Researcher: The target is a rhodanese domain-containing protein from Pseudomonadota, and the binder is a nanobody. How does the starting design sit?

Target sequence: MMKCFLLVSLLAFSAGANAKPIVPVPEQIPGAQRVDAEAVIEVANKFKNLVIIDSRIPGDRKIGYIEHSISLPDAKTNCKSLAKIIPGKSAPALFYCNGVKCGRSVVATRIALQCGYTNVYWFRGGFEEWKSKEYPYLHE

Starting nanobody: EVKLVESGGGLVQPGGSLRLSCAASGSFNKFSIMGWYRQTPGKQRDLVADISLLGRTNYGDSVKGRFTISRDNTKNTVYLQMNSLKPEDTAVYYCYGLRKDNTAYWGQGTQVTVSS

This is the structural model for those sequences.
């Protein structure tokens, strides 16, 4: 007598339900200029109207954030929300999240490029690089 | 050891210009704020101008529109461009730097004298 025990119930529980998909983080984003922490400082001093966008979830700002950065998570980033904070398509904008494994700033940067922004910076190393280099930051 | 060294002070005629420099040895990008205070004899130090690491500026009311603060990361230096100088701008000008833990560093001061 063949016993058909289906392993389906063990596989169905489960493992995938709790796993967060890993968003691949590229080395470059075509149309954006990748910057490190030192270049963030240089760009911010070059463009007094630079908009710095924190693409992390709002709770991350309690731990720390780069001064003058505006909280706009990737999930809330679209052409309408960007137009409220970036004063024109040629205005300089810089996106960051936590670091080299964080896809949130990749998503936000790509949306900005698709909306037609032309002076876009991407800080790939994010807040982890900023903090590891001991640059000053604020927290809520 | 962090040192702040001012230069560029001197004697100038009313309506003239001066440019002050403040060079930082080490730790230049570790200051959350750098800037200038000035002091006349018998008075407290007054804010002239400051600039954040990311370039946000603040000016004292008496110097707005006449003075410009800037930073040059390649030279580890903060500049104060002083235009349309008046006799009331005569003071000792102190560079200062504020770290993220609120530790303040002061230069030794440079004299600016505006006099005919």
């Amino acid at each position: 007598m063949m016993k058909c025990f289906l392993l389906v119930s063990l596989l169905a529980f489960s493992a995938g339900a709790n796993a967060k998909p890993i968003v691949p983080v590229p080395e470059q984003i075509p149309g954006a200029q990748r910057v490190d922490a030192e270049a963030v400082i240089e760009v911010a001093n070059k463009f007094k109207n630079l908009v710095i966008i924190d693409s992390r979830i709002p709770g991350d700002r309690k731990i720390g954030y780069i001064e003058h950065s505006i909280s706009l998570p990737d999930a809330k980033t679209n052409c309408k929300s960007l137009a409220k904070i970036i004063p024109g398509k040629s205005a300089p904008a810089l996106f960051y999240c936590n670091g080299v494994k964080c896809g949130r700033s990749v998503v936000a940067t790509r949306i900005a490029l698709q909306c037609g922004y032309t002076n876009v910076y991407w800080f790939r190393g994010g807040f982890e690089e900023w903090k590891s280099k001991e640059y000053p930051y604020l927290h809520e | 050891e962090v040192k702040l060294v001012e230069s560029g002070g001197g004697l100038v005629q009313p309506g003239g210009s001066l440019r002050l420099s403040c060079a930082a040895s080490g730790s230049f990008n570790k200051f959350s704020i750098m800037g200038w205070y000035r002091q006349t004899p018998g008075k407290q130090r007054d804010l002239v101008a400051d600039i954040s690491l990311l370039g946000r500026t603040n000016y004292g009311d008496s110097v707005k529109g006449r003075f410009t603060i800037s930073r040059d990361n390649t030279k580890n230096t903060v500049y104060l461009q002083m235009n349309s100088l008046k006799p009331e701008d005569t003071a000792v000008y102190y560079c200062y730097g504020l770290r993220k833990d609120n530790t303040a560093y002061w230069g030794q001061g440079t004299q600016v004298t505006v006099s005919s």

Modeller: All structures and outcomes here are computed predictions, with no binding measurements behind them. Numbering is sequential along each chain. In the binder's CDR2, Leu53 lies against target Ile41, Trp130, Tyr135 and Pro136, and its backbone hydrogen-bonds to Asn45. Binder Leu54 meets target Ile41, Ala44 and Glu67, while binder Ser52 and Arg56 hydrogen-bond to Glu67 and His68, respectively. CDR1 and CDR3 also reach the target's loop around Pro136, and framework Arg71 touches its Asn45.

Researcher: With that as the baseline, what does p.Ser32Gly do in CDR1?

Modeller: The predicted effect is neutral, so the baseline stays. Serine rests against target Pro136, whereas glycine only grazes Pro136 and Glu67. Binder Arg56 gains a hydrogen bond to the target's Leu50 backbone. The serine side chain appears dispensable.

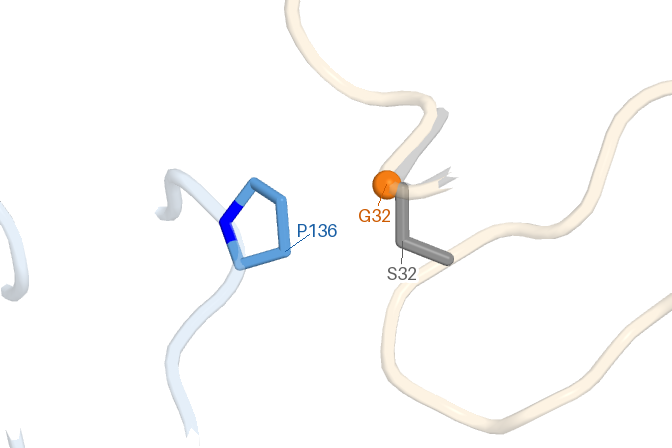
Close-up of p.Ser32Gly near Pro136, with the old side chain in gray, the new in orange and target residues in blue. Throughout, dashed lines are the polar contacts of just the one model drawn; some don't hold up in repeat predictions, and the text doesn't count them.

Researcher: And p.Asn29Ala + p.Arg56Met, in CDR1 and CDR2?

Modeller: Together their predicted effect is negative. Alanine keeps target Tyr135 but no longer reaches Ile41. Methionine still touches target His68 but cannot supply arginine's hydrogen bond, and binder Arg71 leaves Asn45. Either substitution could be responsible.

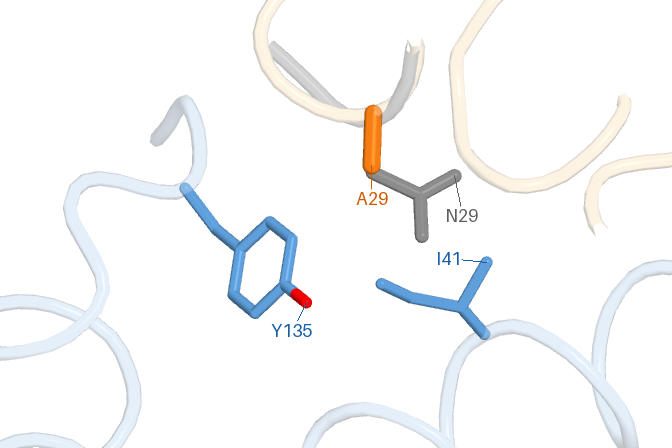
The p.Asn29Ala substitution beside target Ile41 and Tyr135.

Researcher: What about p.Leu53Lys?

Modeller: The predicted effect is strongly negative, and the binder can no longer be placed reliably. Leucine sits among the target's Ile41, Trp130, Tyr135 and Pro136, a hydrophobic patch where burying a charge is probably costly.

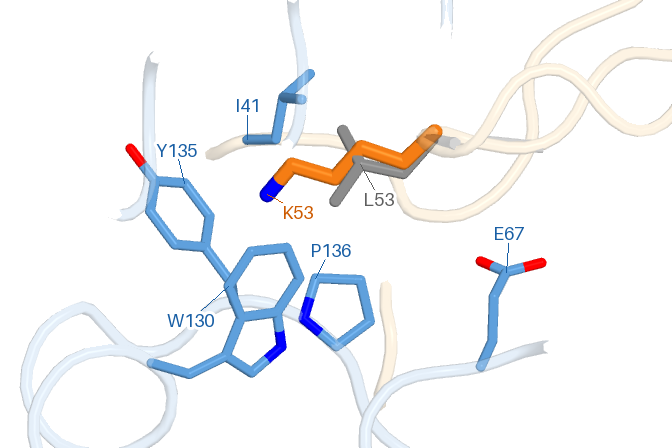
The p.Leu53Lys variant overlaid on the baseline pose, with target Ile41, Glu67, Trp130, Tyr135 and Pro136.

Researcher: Next door, p.Leu54Gln?

Modeller: This also has a large negative predicted effect, leaving the pose uncertain. Leucine covers target Ile41 and Ala44 beside Glu67, and a polar amide presumably suits that largely nonpolar spot poorly.

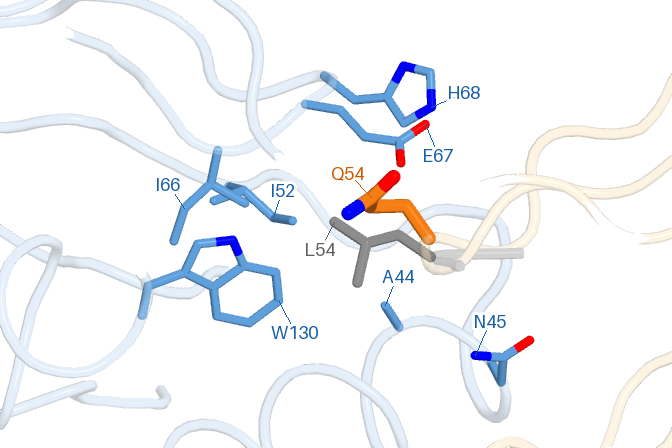
The p.Leu54Gln variant on the baseline pose, near target Ala44, Asn45, Ile66 and Glu67.

Researcher: How does p.Phe28Ile fare in CDR1?

Modeller: Its predicted effect is positive, and this design becomes the baseline. Neither residue holds a steady contact with the target, so contacts don't explain the gain. The smaller, branched side chain might influence how the loop sits.

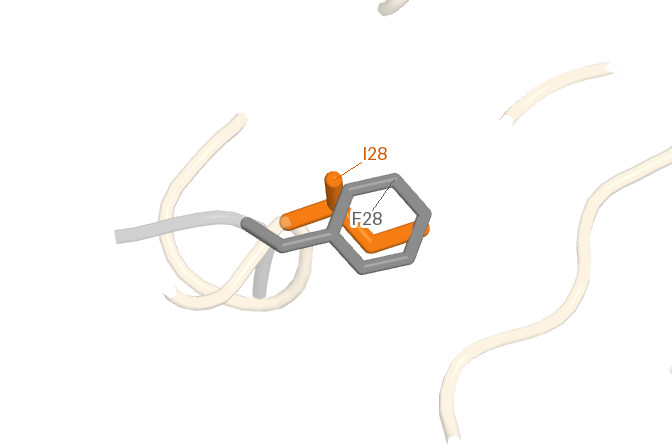
Close-up of p.Phe28Ile, with no target residue near enough to draw.

Researcher: Then p.Arg56Tyr + p.Lys100Arg, in CDR2 and CDR3?

Modeller: The pair has a positive predicted effect, and both join Ile28 in the baseline. Arg56 by now only leans on target His68, whereas tyrosine's broad ring meets both His68 and Glu67. Arg100 keeps lysine's contact with target Pro136 and adds Tyr137. Binder Ser52 also recovers its hydrogen bond to Glu67, absent in the preceding baseline. Wider coverage may help, but neither substitution can be credited alone.

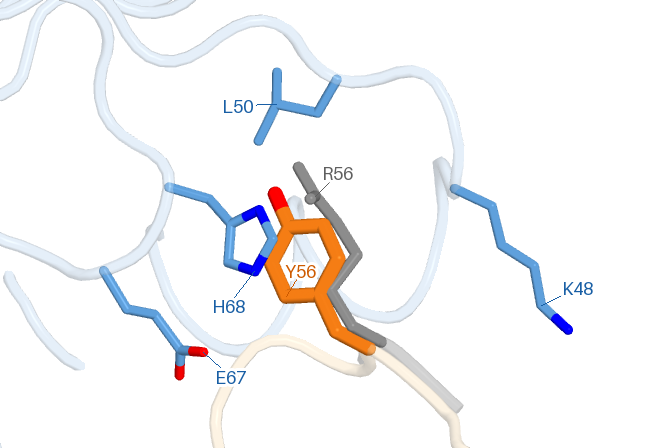
The p.Arg56Tyr substitution with target Lys48, Leu50, Glu67 and His68.

Researcher: What happens with p.Leu54Lys?

Modeller: The predicted effect is sharply negative, with no dependable placement. The baseline's leucine touches target Ile41, Ala44 and Glu67, and its backbone hydrogen-bonds to Glu67. Lysine could in principle pair with that glutamate, but hydrophobic fit seems to matter more.

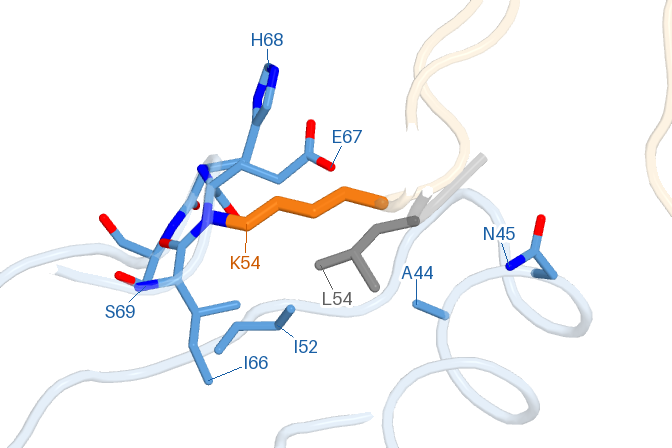
The p.Leu54Lys variant superimposed on the baseline pose, near target Ala44, Asn45, Ile66 and Glu67.

Researcher: And p.Asn29Arg?

Modeller: Here the predicted effect is positive, so Arg29 is carried forward. It retains asparagine's contacts with target Ile41 and Tyr135 and extends to Glu38, while the binder's framework Asn73 gains a hydrogen bond to Glu42. A larger, less compact side chain may suit this spot, though the new contacts need not be the cause.

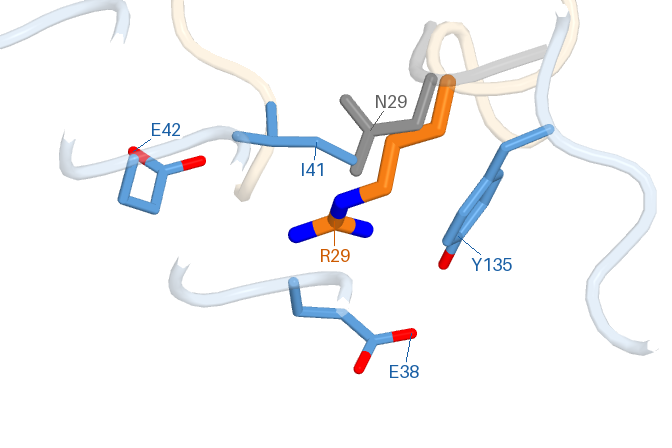
The p.Asn29Arg substitution among target Glu38, Ile41, Glu42 and Tyr135.

Researcher: What if that position changes again, with p.Arg29Leu?

Modeller: The predicted effect is essentially neutral, and Arg29 stays. Leucine keeps only target Tyr135, giving up Glu38 and Ile41. Binder Leu54 loses touch with Glu67, and the Asn73 bond to Glu42 disappears. Apparently neither those contacts nor arginine's charge is essential.

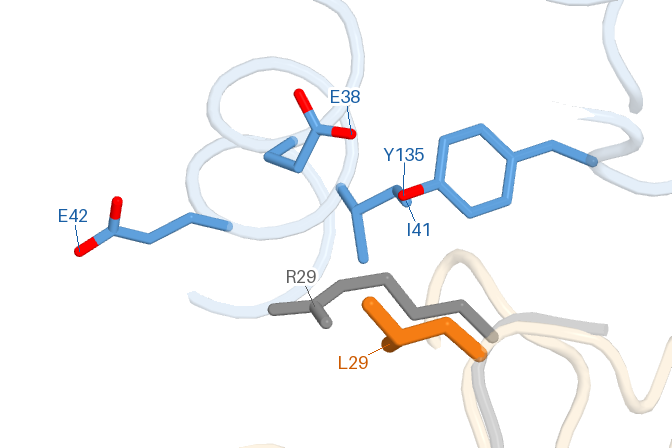
The p.Arg29Leu substitution with target Glu38, Ile41, Glu42 and Tyr135.

Researcher: And the combination p.Arg29Leu + p.Tyr56Gly?

Modeller: That design has a negative predicted effect. Leu29 touches target Ile41 and Tyr135 but not Glu38, and binder Asn73 again loses Glu42. Glycine merely brushes His68, where tyrosine covers both His68 and Glu67. Since p.Arg29Leu alone is neutral, the missing ring is the likelier cause.

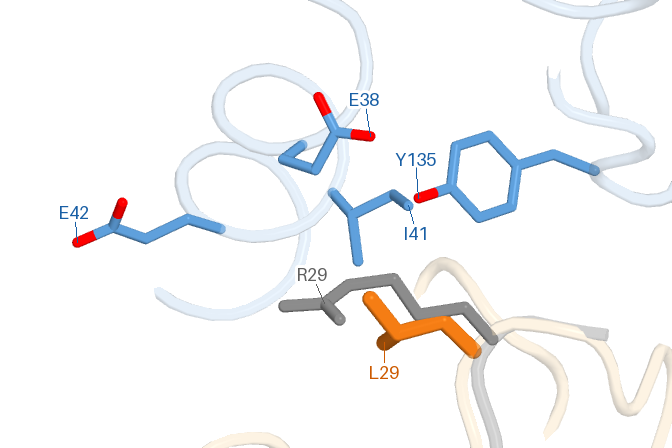
The p.Arg29Leu part of the pair, beside target Glu38, Ile41, Glu42 and Tyr135.

Researcher: How about p.Leu54Asn + p.Arg100Lys?

Modeller: The predicted effect is heavily negative, and no trustworthy pose emerges. In the baseline, Leu54 meets target Ile41, Ala44 and Glu67, while Arg100 lies along Pro136 and Tyr137 and hydrogen-bonds to the Tyr137 backbone. The result resembles the other polar replacements at 54, but this design cannot separate the two substitutions.

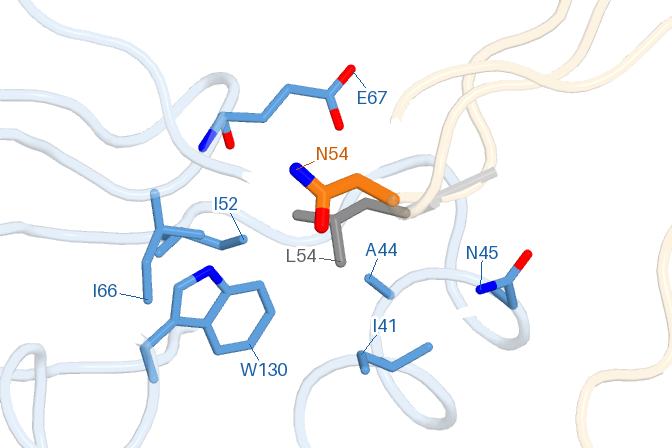
The p.Leu54Asn substitution overlaid on the baseline pose, near target Ile41, Ala44, Asn45 and Glu67.

Researcher: Back in CDR1, p.Lys30Asn?

Modeller: It comes out with a negative predicted effect. Lysine lies against target Glu134 and Tyr135 and forms a salt bridge with Glu134. The shorter, uncharged asparagine offers only a hydrogen bond to the Glu134 backbone, which apparently does not make up for the lost charge pairing and reach.

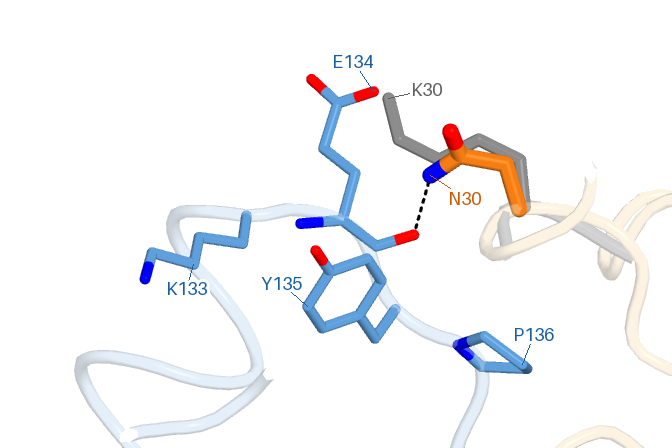
The p.Lys30Asn substitution beside target Lys133, Glu134, Tyr135 and Pro136.

Researcher: What does p.Leu54Thr do?

Modeller: Its predicted effect is strongly negative, and the binder's position becomes uncertain. Threonine is shorter than leucine and carries a hydroxyl, so it probably cannot replace the nonpolar contact with target Ile41 and Ala44.

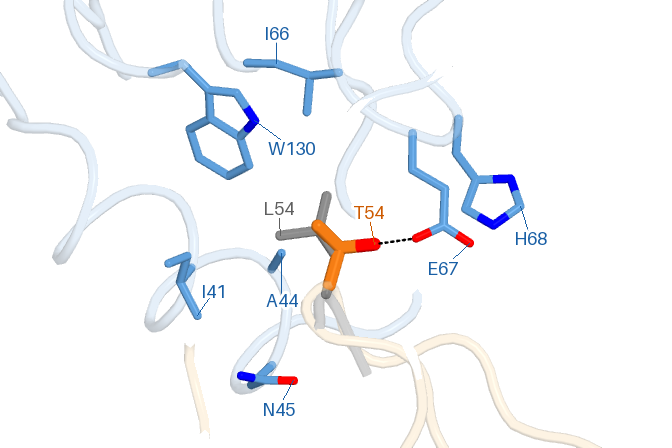
The p.Leu54Thr substitution near target Ile41, Ala44, Asn45 and Glu67.

Researcher: And p.Tyr56Gly by itself?

Modeller: Alone, its predicted effect is negative. Tyrosine's contacts with target Glu67 and His68 vanish with nothing steady in their place, and binder Lys30 loses Tyr135. This supports the inference that the ring contributes, although glycine may also loosen the loop.

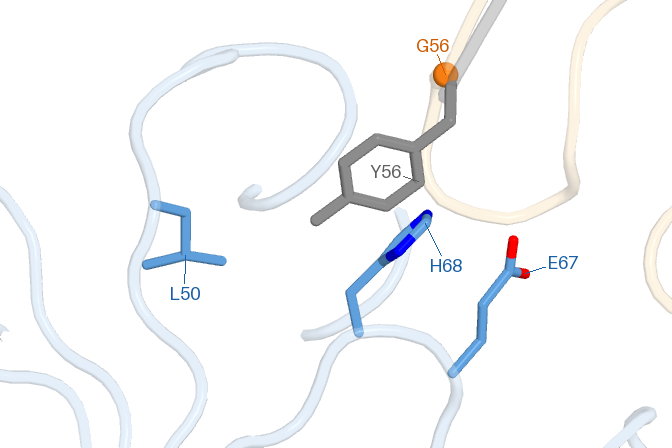
The p.Tyr56Gly substitution with target Leu50, Glu67 and His68.

Researcher: What about p.Leu53Trp?

Modeller: The predicted effect is large and negative. Tryptophan keeps leucine's contacts with target Ile41, Trp130 and Pro136 and the backbone bond to Asn45, even adding Ile66 and a hydrogen bond to Glu67. Elsewhere, however, binder Leu54 loses Ile41, Tyr56 loses Glu67 and Arg71 loses Asn45. The bulky ring seems to gain its contacts by displacing its neighbours.

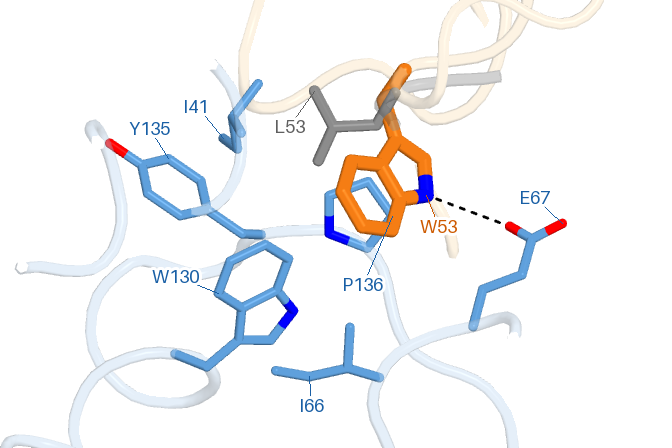
The p.Leu53Trp substitution among target Ile41, Ile66, Glu67, Trp130, Tyr135 and Pro136.

Researcher: And p.Leu54Val?

Modeller: A negative predicted effect, though milder than with the polar replacements. Valine keeps target Ala44 and Glu67 but falls short of Ile41. Binder Lys30 also loses contact with Glu134, and Tyr56 with Glu67. Staying nonpolar appears to preserve the pose, while leucine's extra length fits better.

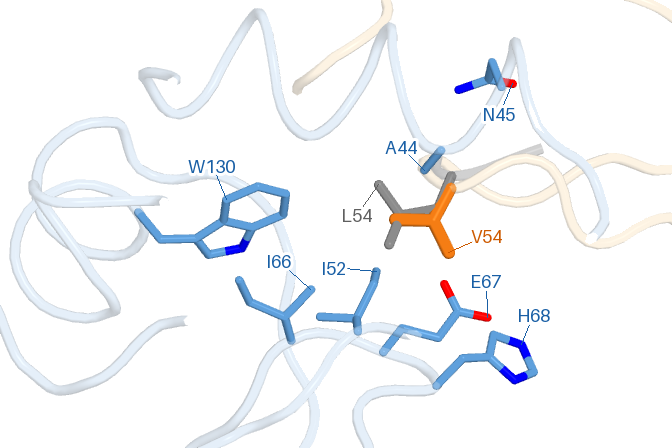
The p.Leu54Val substitution near target Ala44, Asn45, Ile66 and Glu67.

Researcher: Which design is best overall?

Modeller: The one carrying p.Phe28Ile + p.Asn29Arg + p.Arg56Tyr + p.Lys100Arg. Relative to the start, the predicted effect is strongly positive, and the interface is modelled with confidence.

Final nanobody: EVKLVESGGGLVQPGGSLRLSCAASGSIRKFSIMGWYRQTPGKQRDLVADISLLGYTNYGDSVKGRFTISRDNTKNTVYLQMNSLKPEDTAVYYCYGLRRDNTAYWGQGTQVTVSS

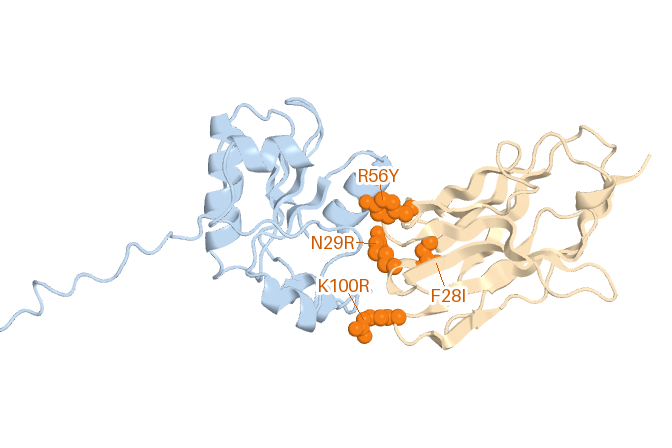
The whole final complex, with the target pale blue, the binder pale orange and side chains that differ from the start as orange spheres.

Researcher: So what does this target want from a binder?

Modeller: Above all, the predictions favor leucines at binder positions 53 and 54, covering the target's hydrophobic patch of Ile41, Ala44, Trp130 and Pro136. Around them, they favor tyrosine at 56 against target Glu67 and His68, and lysine at 30 to pair with Glu134. Arginine at 100 suits the target's Pro136 and Tyr137, though its benefit is seen only together with Tyr56. Position 29 takes arginine or leucine about equally well, 32 tolerates glycine, and 28 prefers isoleucine to phenylalanine without steady target contact.

The predictions argue against charge or excess bulk at 53, polar or shorter side chains at 54, removing the ring at 56, and giving up the salt bridge at 30.